Researcher: A tryptophan on one of the target's helices lies against the binder's first helix. The target is an AraC effector-binding domain-containing protein from Brevibacterium, and the binder is a 63-residue miniprotein.

Target: MKFPDCVIKELPAERIIGTTVLLGEPPFDTSEIGPLSGKVAGQIIAAGGDLDVGVGLYSDSEAGTEVTCGYRMNSADGNGLNTTGPTSTELDTIELPPCTAATLIHEGSMSRIGASWQHLSEWCLNQGYSLNGPCREIYLEEDDGDGSDWVVELQQPITR

Starting binder: SSSSVFFKVYLYFEPILKSAEKKGNRYEFVFVTEDGEEKTLTVKDNDKDEILREVLKFPKKIQ

Predicted starting complex, target first:
């Protein structure tokens, strides 16, 4: 199977507005991640925010895997958003530090994204990198109907 | 939290992964073979990169 090239990038510090939920231990039910991301986007827009791109953050804690469904903002408007009040979804500001990351562009179905992550992880380990967290998914293009046309940048923070 | 072990193992092997659990200083992964048997991989949690190296090798031996 052919995979896209793995590319090393220096990622800048960035700010994500979103919410974090606990998935726990595998196997996960990930069917609600898309709807949750849509709800988050709607709340940000209703609060006057200007979204750039969707961001998924994945990390392990003592309680299991946590996922953050969030958005990169087009500006520093996140500081001025009214994310408090009687809403059903709590929004947080997540500060991501700058880092070196190995990246890969996944094109196709989300059902195959695991193979892309496996390839990227194997490439990193074979190159002698240590894998840091959290993992990041940048949703560059969403599917337009049947679930097969996603474009997602996978970002694996690394050190050597 | 740094290597996202559960997330990656889930994505790599979702159809055959029955469970994954951190038990103290070990990870325990249970896979179901084509024959319906359960196979367990236990890996010490002392180097996250080595955990992933071991997990990436294991299912190839049961497929």
């Amino acid at each position: 199977m052919k995979f896209p090239d793995c590319v090393i990038k220096e990622l800048p510090a960035e700010r994500i507005i979103g919410t974090t939920v606990l998935l726990g231990e595998p196997p996960f039910d990930t069917s609600e991640i898309g709807p949750l991301s849509g709800k988050v986007a709607g709340q940000i827009i209703a609060a006057g925010g200007d979204l750039d791109v969707g961001v998924g953050l994945y990390s392990d804690s003592e309680a299991g895997t946590e996922v953050t469904c969030g958005y990169r903002m087009n500006s520093a408007d996140g500081n001025g958003l009214n994310t408090t009040g009687p809403t059903s979804t709590e929004l947080d500001t997540i500060e991501l530090p700058p880092c070196t990351a190995a990246t890969l562009i996944h094109e196709g179905s989300m059902s195959r994204i695991g193979a892309s992550w496996q390839h990227l992880s194997e490439w990193c380990l074979n190159q002698g990198y240590s894998l840091n967290g959290p993992c990041r998914e940048i949703y560059l293009e969403e599917d337009d109907g049947d679930g097969s046309d996603w474009v997602v940048e996978l970002q694996q923070p690394i050190t050597r | 939290s740094s290597s996202s072990v559960f997330f990656k193992v889930y994505l790599y092997f979702e159809p055959i992964l029955k469970s994954a659990e951190k038990k103290g200083n070990r990870y325990e992964f249970v896979f179901v073979t084509e024959d319906g048997e359960e196979k367990t991989l236990t890996v010490k949690d002392n180097d996250k990169d080595e955990i992933l190296r071991e997990v990436l090798k294991f299912p190839k031996k049961i497929q």

How do they meet?

Modeller: Every structure and outcome here is a computed prediction, with no experiment behind it. The binder's first helix runs past that tryptophan, W117, the target's Y58 strand and its P26 loop. The second helix covers target Q118, E122 and L125. Each mutant is compared with the reference, the best design so far.

Researcher: What does S1Y do? The binder's terminal serine only grazes target G133.

Modeller: Predicted affinity is essentially unchanged, so the reference stays. Tyrosine lies against target P97, G133 and P134, to no evident benefit.

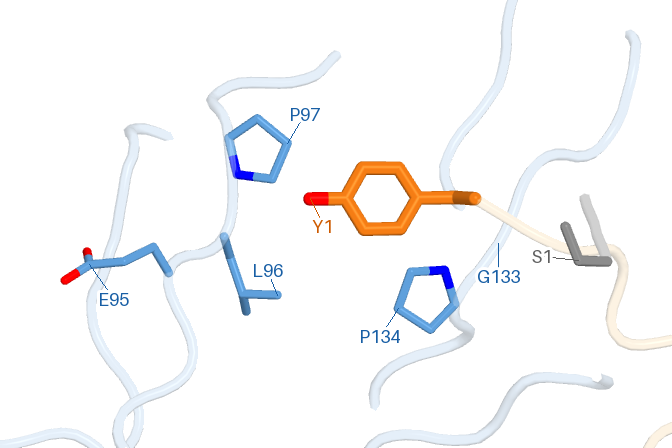
S1Y near target P97, G133 and P134, with the old binder overlaid on the new pose; old side chains are gray, new ones orange and target residues blue. These views use one predicted model apiece and draw its polar contacts as dashes; the text follows the consensus of the predictions, so the two can differ.

Researcher: And F6D with Y27H? F6 contacts target E25, P26 and D60, while strand residue Y27 has no stable partner.

Modeller: The pair is predicted to be harmful, and no reliable pose emerges. Aspartate may be repelled by the acidic neighbours, but histidine could also disturb the binder's fold.

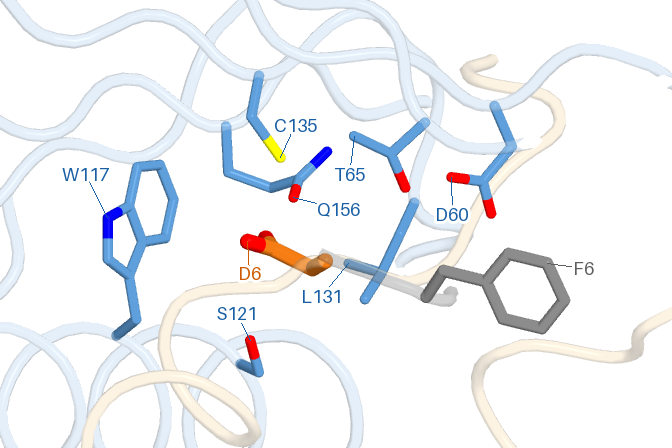
F6D overlaid on the earlier pose, with target D60, T65 and W117.

Researcher: What about F7L with Y10W? F7 rests on target Y58, and Y10 on P26, P27, F28 and T30.

Modeller: They are predicted to be tolerated, without displacing the reference. Leucine touches target F28 and Y58, and tryptophan keeps the tyrosine's partners, so hydrophobic coverage seems preserved.

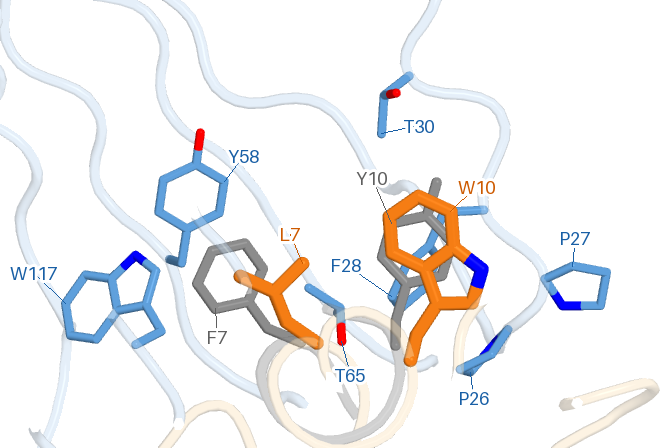
F7L and Y10W with target P26, P27, F28, T30 and Y58.

Researcher: How does F6I fare, replacing the ring beside target E25, P26 and D60?

Modeller: It is predicted to be harmless, but is not kept. Isoleucine retains target P26 and D60, suggesting that a ring is unnecessary here.

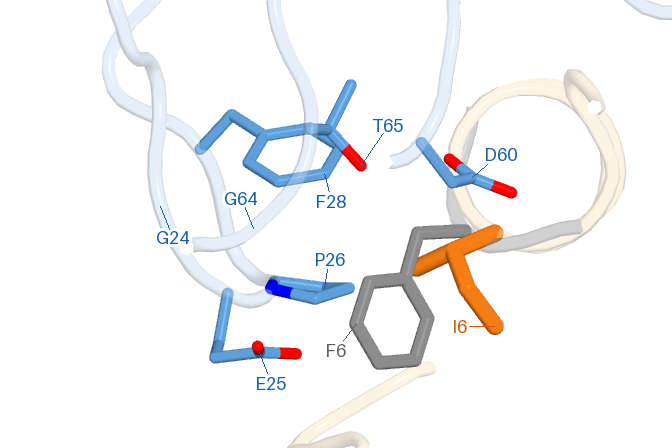
F6I with target E25, P26 and D60.

Researcher: Suppose F6L replaces that ring, together with S4I, where serine touches target S59?

Modeller: Predicted affinity increases greatly, and this mutant becomes the reference. The pose shifts: I4 leans on target D60 and makes a backbone hydrogen bond to T65, while L6 meets P26 and F28. Binder S1 now hydrogen-bonds to target D60 and S61. The helix probably seats better, though this mutant cannot apportion the credit.

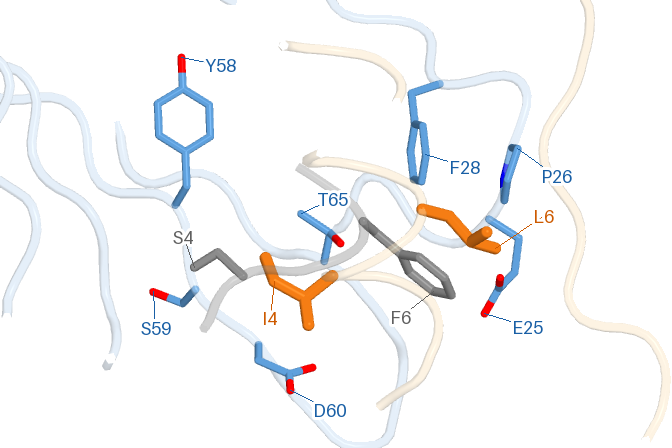
S4I and F6L with target P26, F28, D60 and T65.

Researcher: In that pose, binder S3 touches target G64 and hydrogen-bonds to G24 and T65. What happens with S3R?

Modeller: The modelled interface deteriorates sharply. Arginine forms a salt bridge with target E25, but the binder moves and S1 loses its hydrogen bonds. A small hydroxyl side chain apparently fits where a long one cannot.

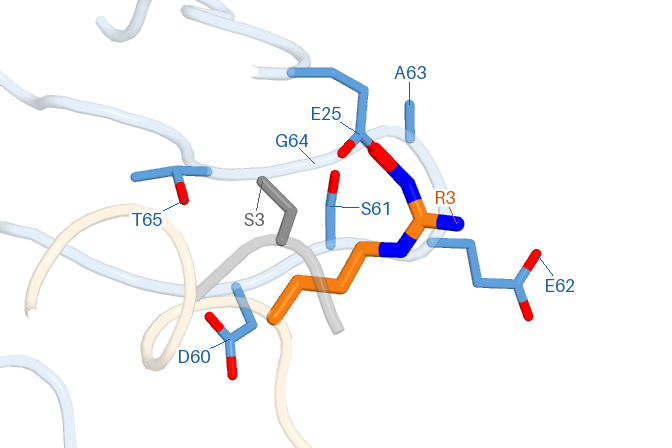
S3R with target E25, G64 and T65.

Researcher: Binder F7 now sits among target L23, F28, Y58 and T65. What of F7I?

Modeller: It is predicted to be very damaging. Isoleucine loses target L23 and the pose changes, perhaps because this pocket needs the ring's reach. Leucine was tolerated only in the earlier pose, alongside another substitution.

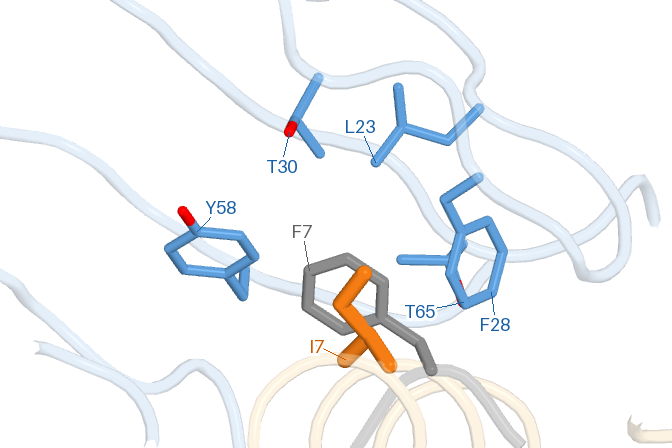
F7I with target L23, F28, Y58 and T65.

Researcher: And F13I, where the first helix touches target Q118?

Modeller: Predicted affinity decreases steeply. Isoleucine makes no lasting contact and the binder shifts. It may be too short to cover the glutamine, and its branching suits a helix less well.

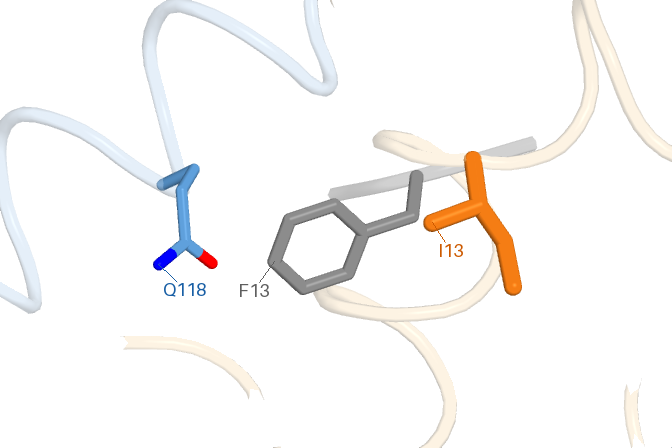
F13I with target Q118.

Researcher: What if F13W comes with L6M? F13 touches target Q118, and L6 touches P26 and F28.

Modeller: Together they are predicted to destabilize the complex severely. Both new side chains merely brush those partners. Shape seems to matter beyond hydrophobicity, although either substitution could be responsible.

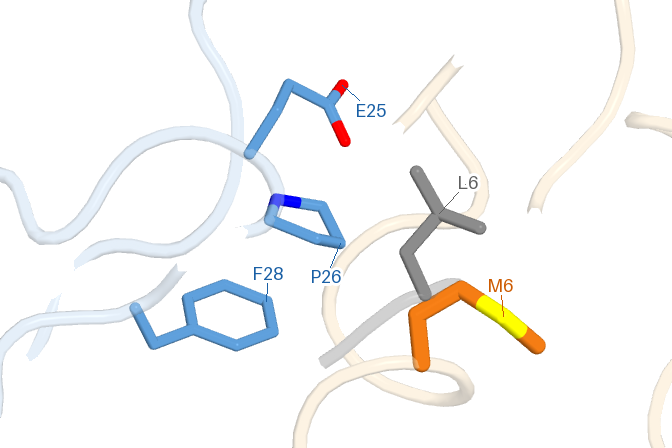
L6M with target E25, P26 and F28.

Researcher: Binder L11, in the first helix, lies against target G114 and W117. What does L11R do?

Modeller: The modelled interface improves, making this the new reference. Arginine lies along target Y58 and forms a salt bridge with E137. It probably suits this spot by combining a long packing surface with a charged tip that reaches the acid.

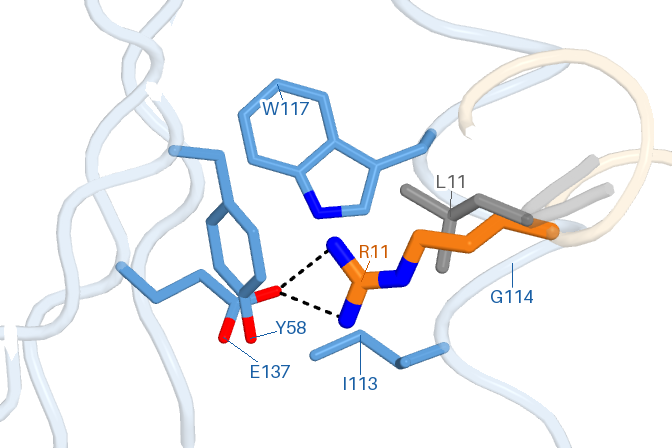
L11R with target Y58, G114, W117 and E137.

Researcher: What about the reversion I4S? I4 contacts target D60 and T65.

Modeller: It is predicted to be strongly harmful. Serine hydrogen-bonds to the backbone of target Y58 and C135 in a shifted pose, and S1 loses its grip on D60 and S61. This isolates position 4 and suggests that isoleucine's bulk holds the helix in place.

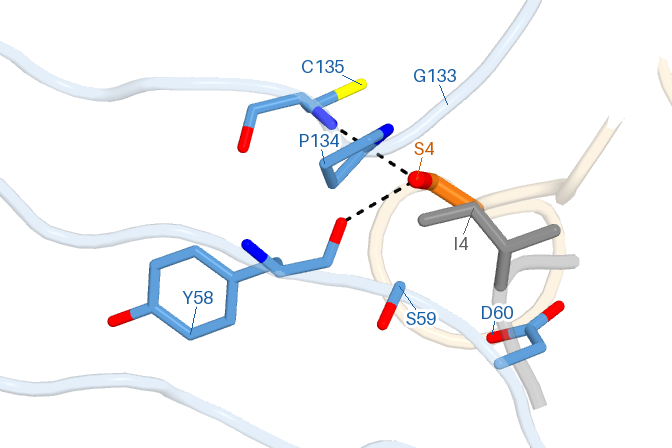
I4S with target Y58, D60 and C135, the old binder overlaid on the new pose.

Researcher: How about S3L with L56F? S3 touches target G64 and hydrogen-bonds to T65, while L56, in the second helix, rests on Q118 and E122.

Modeller: Predicted affinity decreases drastically, with no dependable pose. Leucine cannot make the serine's side-chain hydrogen bond, but the phenylalanine may contribute too.

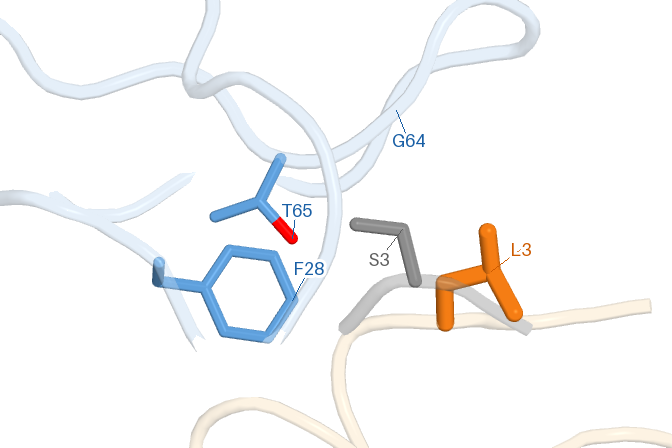
S3L overlaid on the earlier pose, with target F28, G64 and T65.

Researcher: Binder Y10 covers target P26, P27 and F28. What follows from Y10Q?

Modeller: The substitution is predicted to be tolerated, and the reference stands. Glutamine keeps target P27 and F28 and hydrogen-bonds to the F28 backbone, possibly making up for the lost ring.

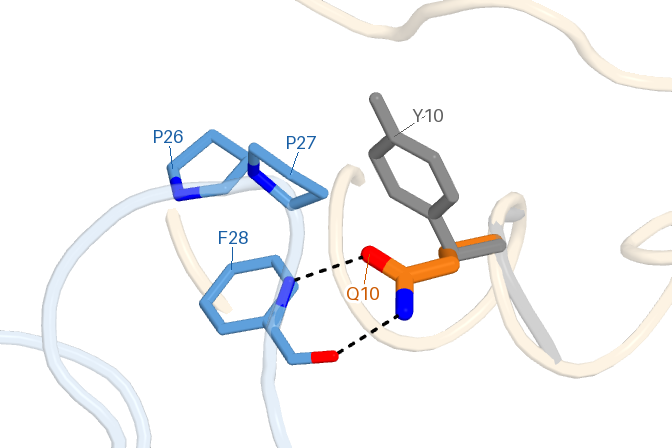
Y10Q with target P26, P27 and F28.

Researcher: And Y10Q on that loop plus F7Y, in the pocket of target L23, F28, Y58 and T65?

Modeller: The modelled interface deteriorates badly. Tyrosine keeps the pocket contacts and glutamine behaves as before, but binder S1 loses its hydrogen bonds. Since Y10Q alone is neutral, suspicion falls on the added hydroxyl.

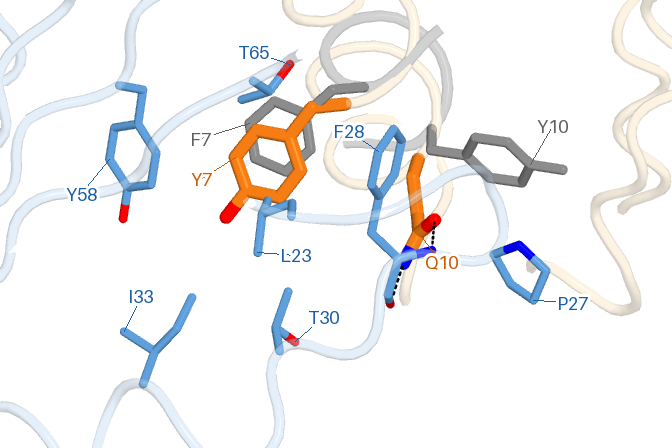
F7Y and Y10Q with target L23, P27, F28, Y58 and T65.

Researcher: What about pairing Y10Q with S3L, changing the contacts with the target's P26 loop and with G64 and T65?

Modeller: That is predicted to be highly damaging, and the pose is uncertain. S3L is the likelier cause, as Y10Q is tolerated alone and arginine also fares poorly at position 3.

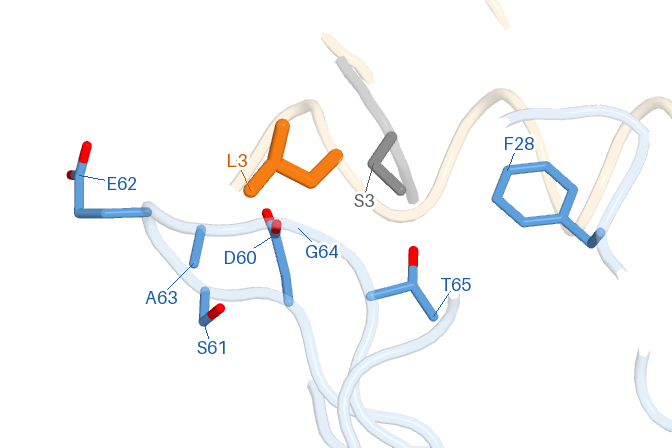
S3L overlaid on the earlier pose, with target D60, G64 and T65.

Researcher: What does L56F do alone, where leucine spans target Q118 and E122?

Modeller: It is predicted to destabilize the complex greatly. Phenylalanine keeps only Q118, and distant binder S1 loses its hydrogen bonds. The rigid ring may fit poorly between the helices.

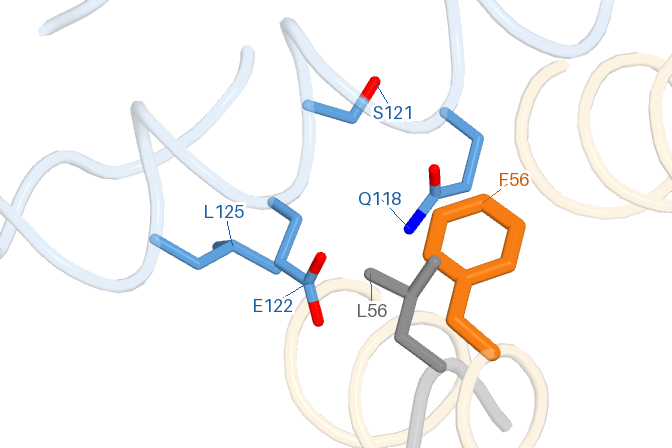
L56F with target Q118, S121, E122 and L125.

Researcher: And Y12W with K48L? Y12 lies on target W117, Q118 and S121, hydrogen-bonding to S121. K48, in the second helix, forms a salt bridge with target D60.

Modeller: Predicted affinity decreases markedly. Tryptophan keeps the packing but lacks the hydrogen bond, and leucine gives up the salt bridge, scarcely reaching target L131. Either polar loss could explain it.

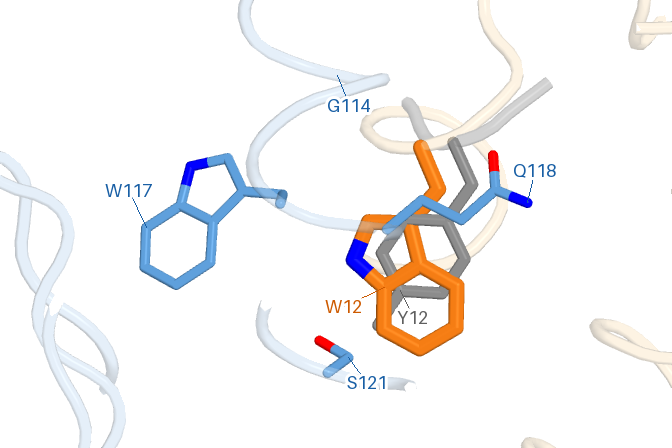
Y12W with target W117, Q118 and S121.

Researcher: What of L56R with K60R? L56 touches target Q118 and E122, and binder K60 forms a salt bridge with E122.

Modeller: The pair is predicted to be harmful. The pose shifts, R56 touches E122 without a salt bridge, and R60 has no steady partner. Being near an acid apparently does not ensure that arginine pairs with it.

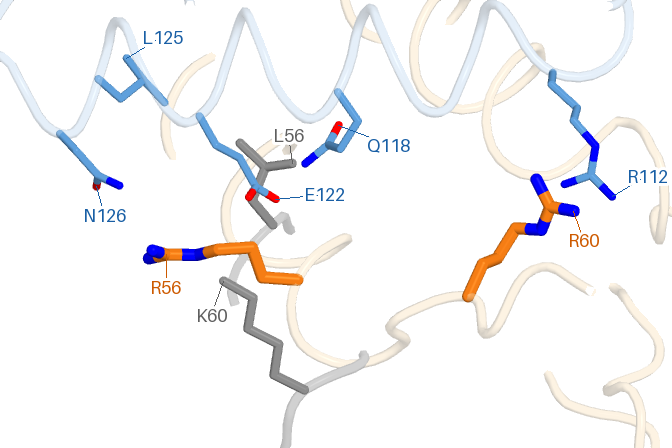
L56R and K60R with target Q118, E122 and L125.

Researcher: And F7Y by itself, among target L23, F28, Y58 and T65?

Modeller: The modelled interface deteriorates substantially. Tyrosine adds target T30, but the binder shifts and S1 loses its bonds to D60 and S61. The hydroxyl presumably crowds a pocket that phenylalanine already fills.

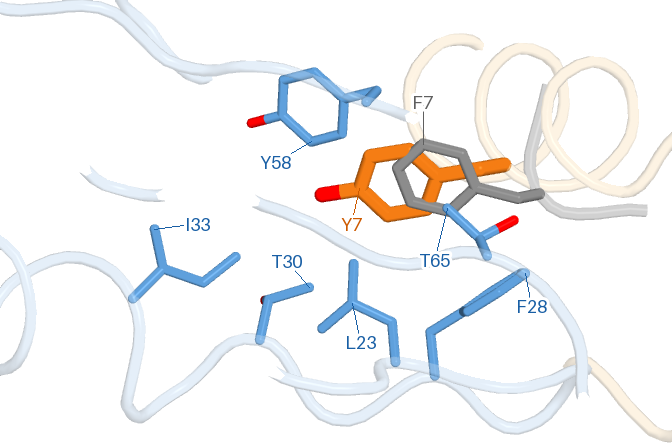
F7Y with target L23, F28, T30, Y58 and T65.

Researcher: Which design comes out best?

Modeller: The one carrying S4I, F6L and L11R, whose interface is confidently modelled and whose predicted affinity is far above the start's.

Final binder: SSSIVLFKVYRYFEPILKSAEKKGNRYEFVFVTEDGEEKTLTVKDNDKDEILREVLKFPKKIQ

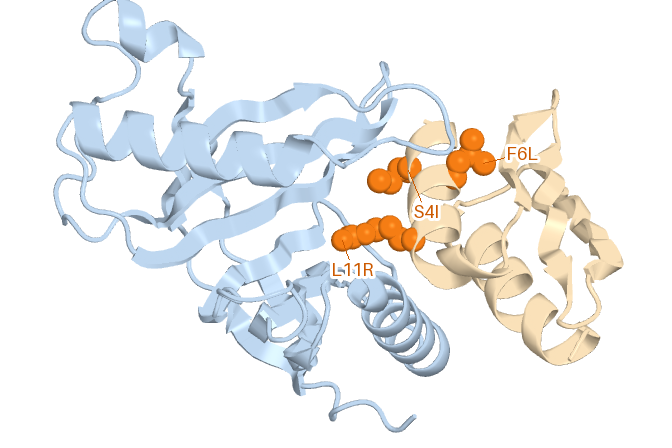
The final complex, with the target pale blue, the binder pale orange and side chains differing from the start as orange spheres.

Researcher: So what does this target want from a binder?

Modeller: The predictions favor a first helix pinned at its start, with S1 bonding to target D60 and S61, a small serine at 3 and isoleucine at 4 beside target T65. They favor leucine at 6, phenylalanine at 7 in the target's L23, F28 and Y58 pocket, arginine at 11 for target E137, and phenylalanine at 13 over target Q118. Position 10 accepts tyrosine or glutamine.

In the second helix, leucine suits position 56. The polar links from binder Y12, K48 and K60 to target S121, D60 and E122 look worth keeping, though those residues change only in paired substitutions. The predictions disfavor bulk at 3, serine at 4, isoleucine at 7 or 13, tyrosine at 7 and phenylalanine at 56, as well as new contacts gained by dislodging the binder's N-terminus.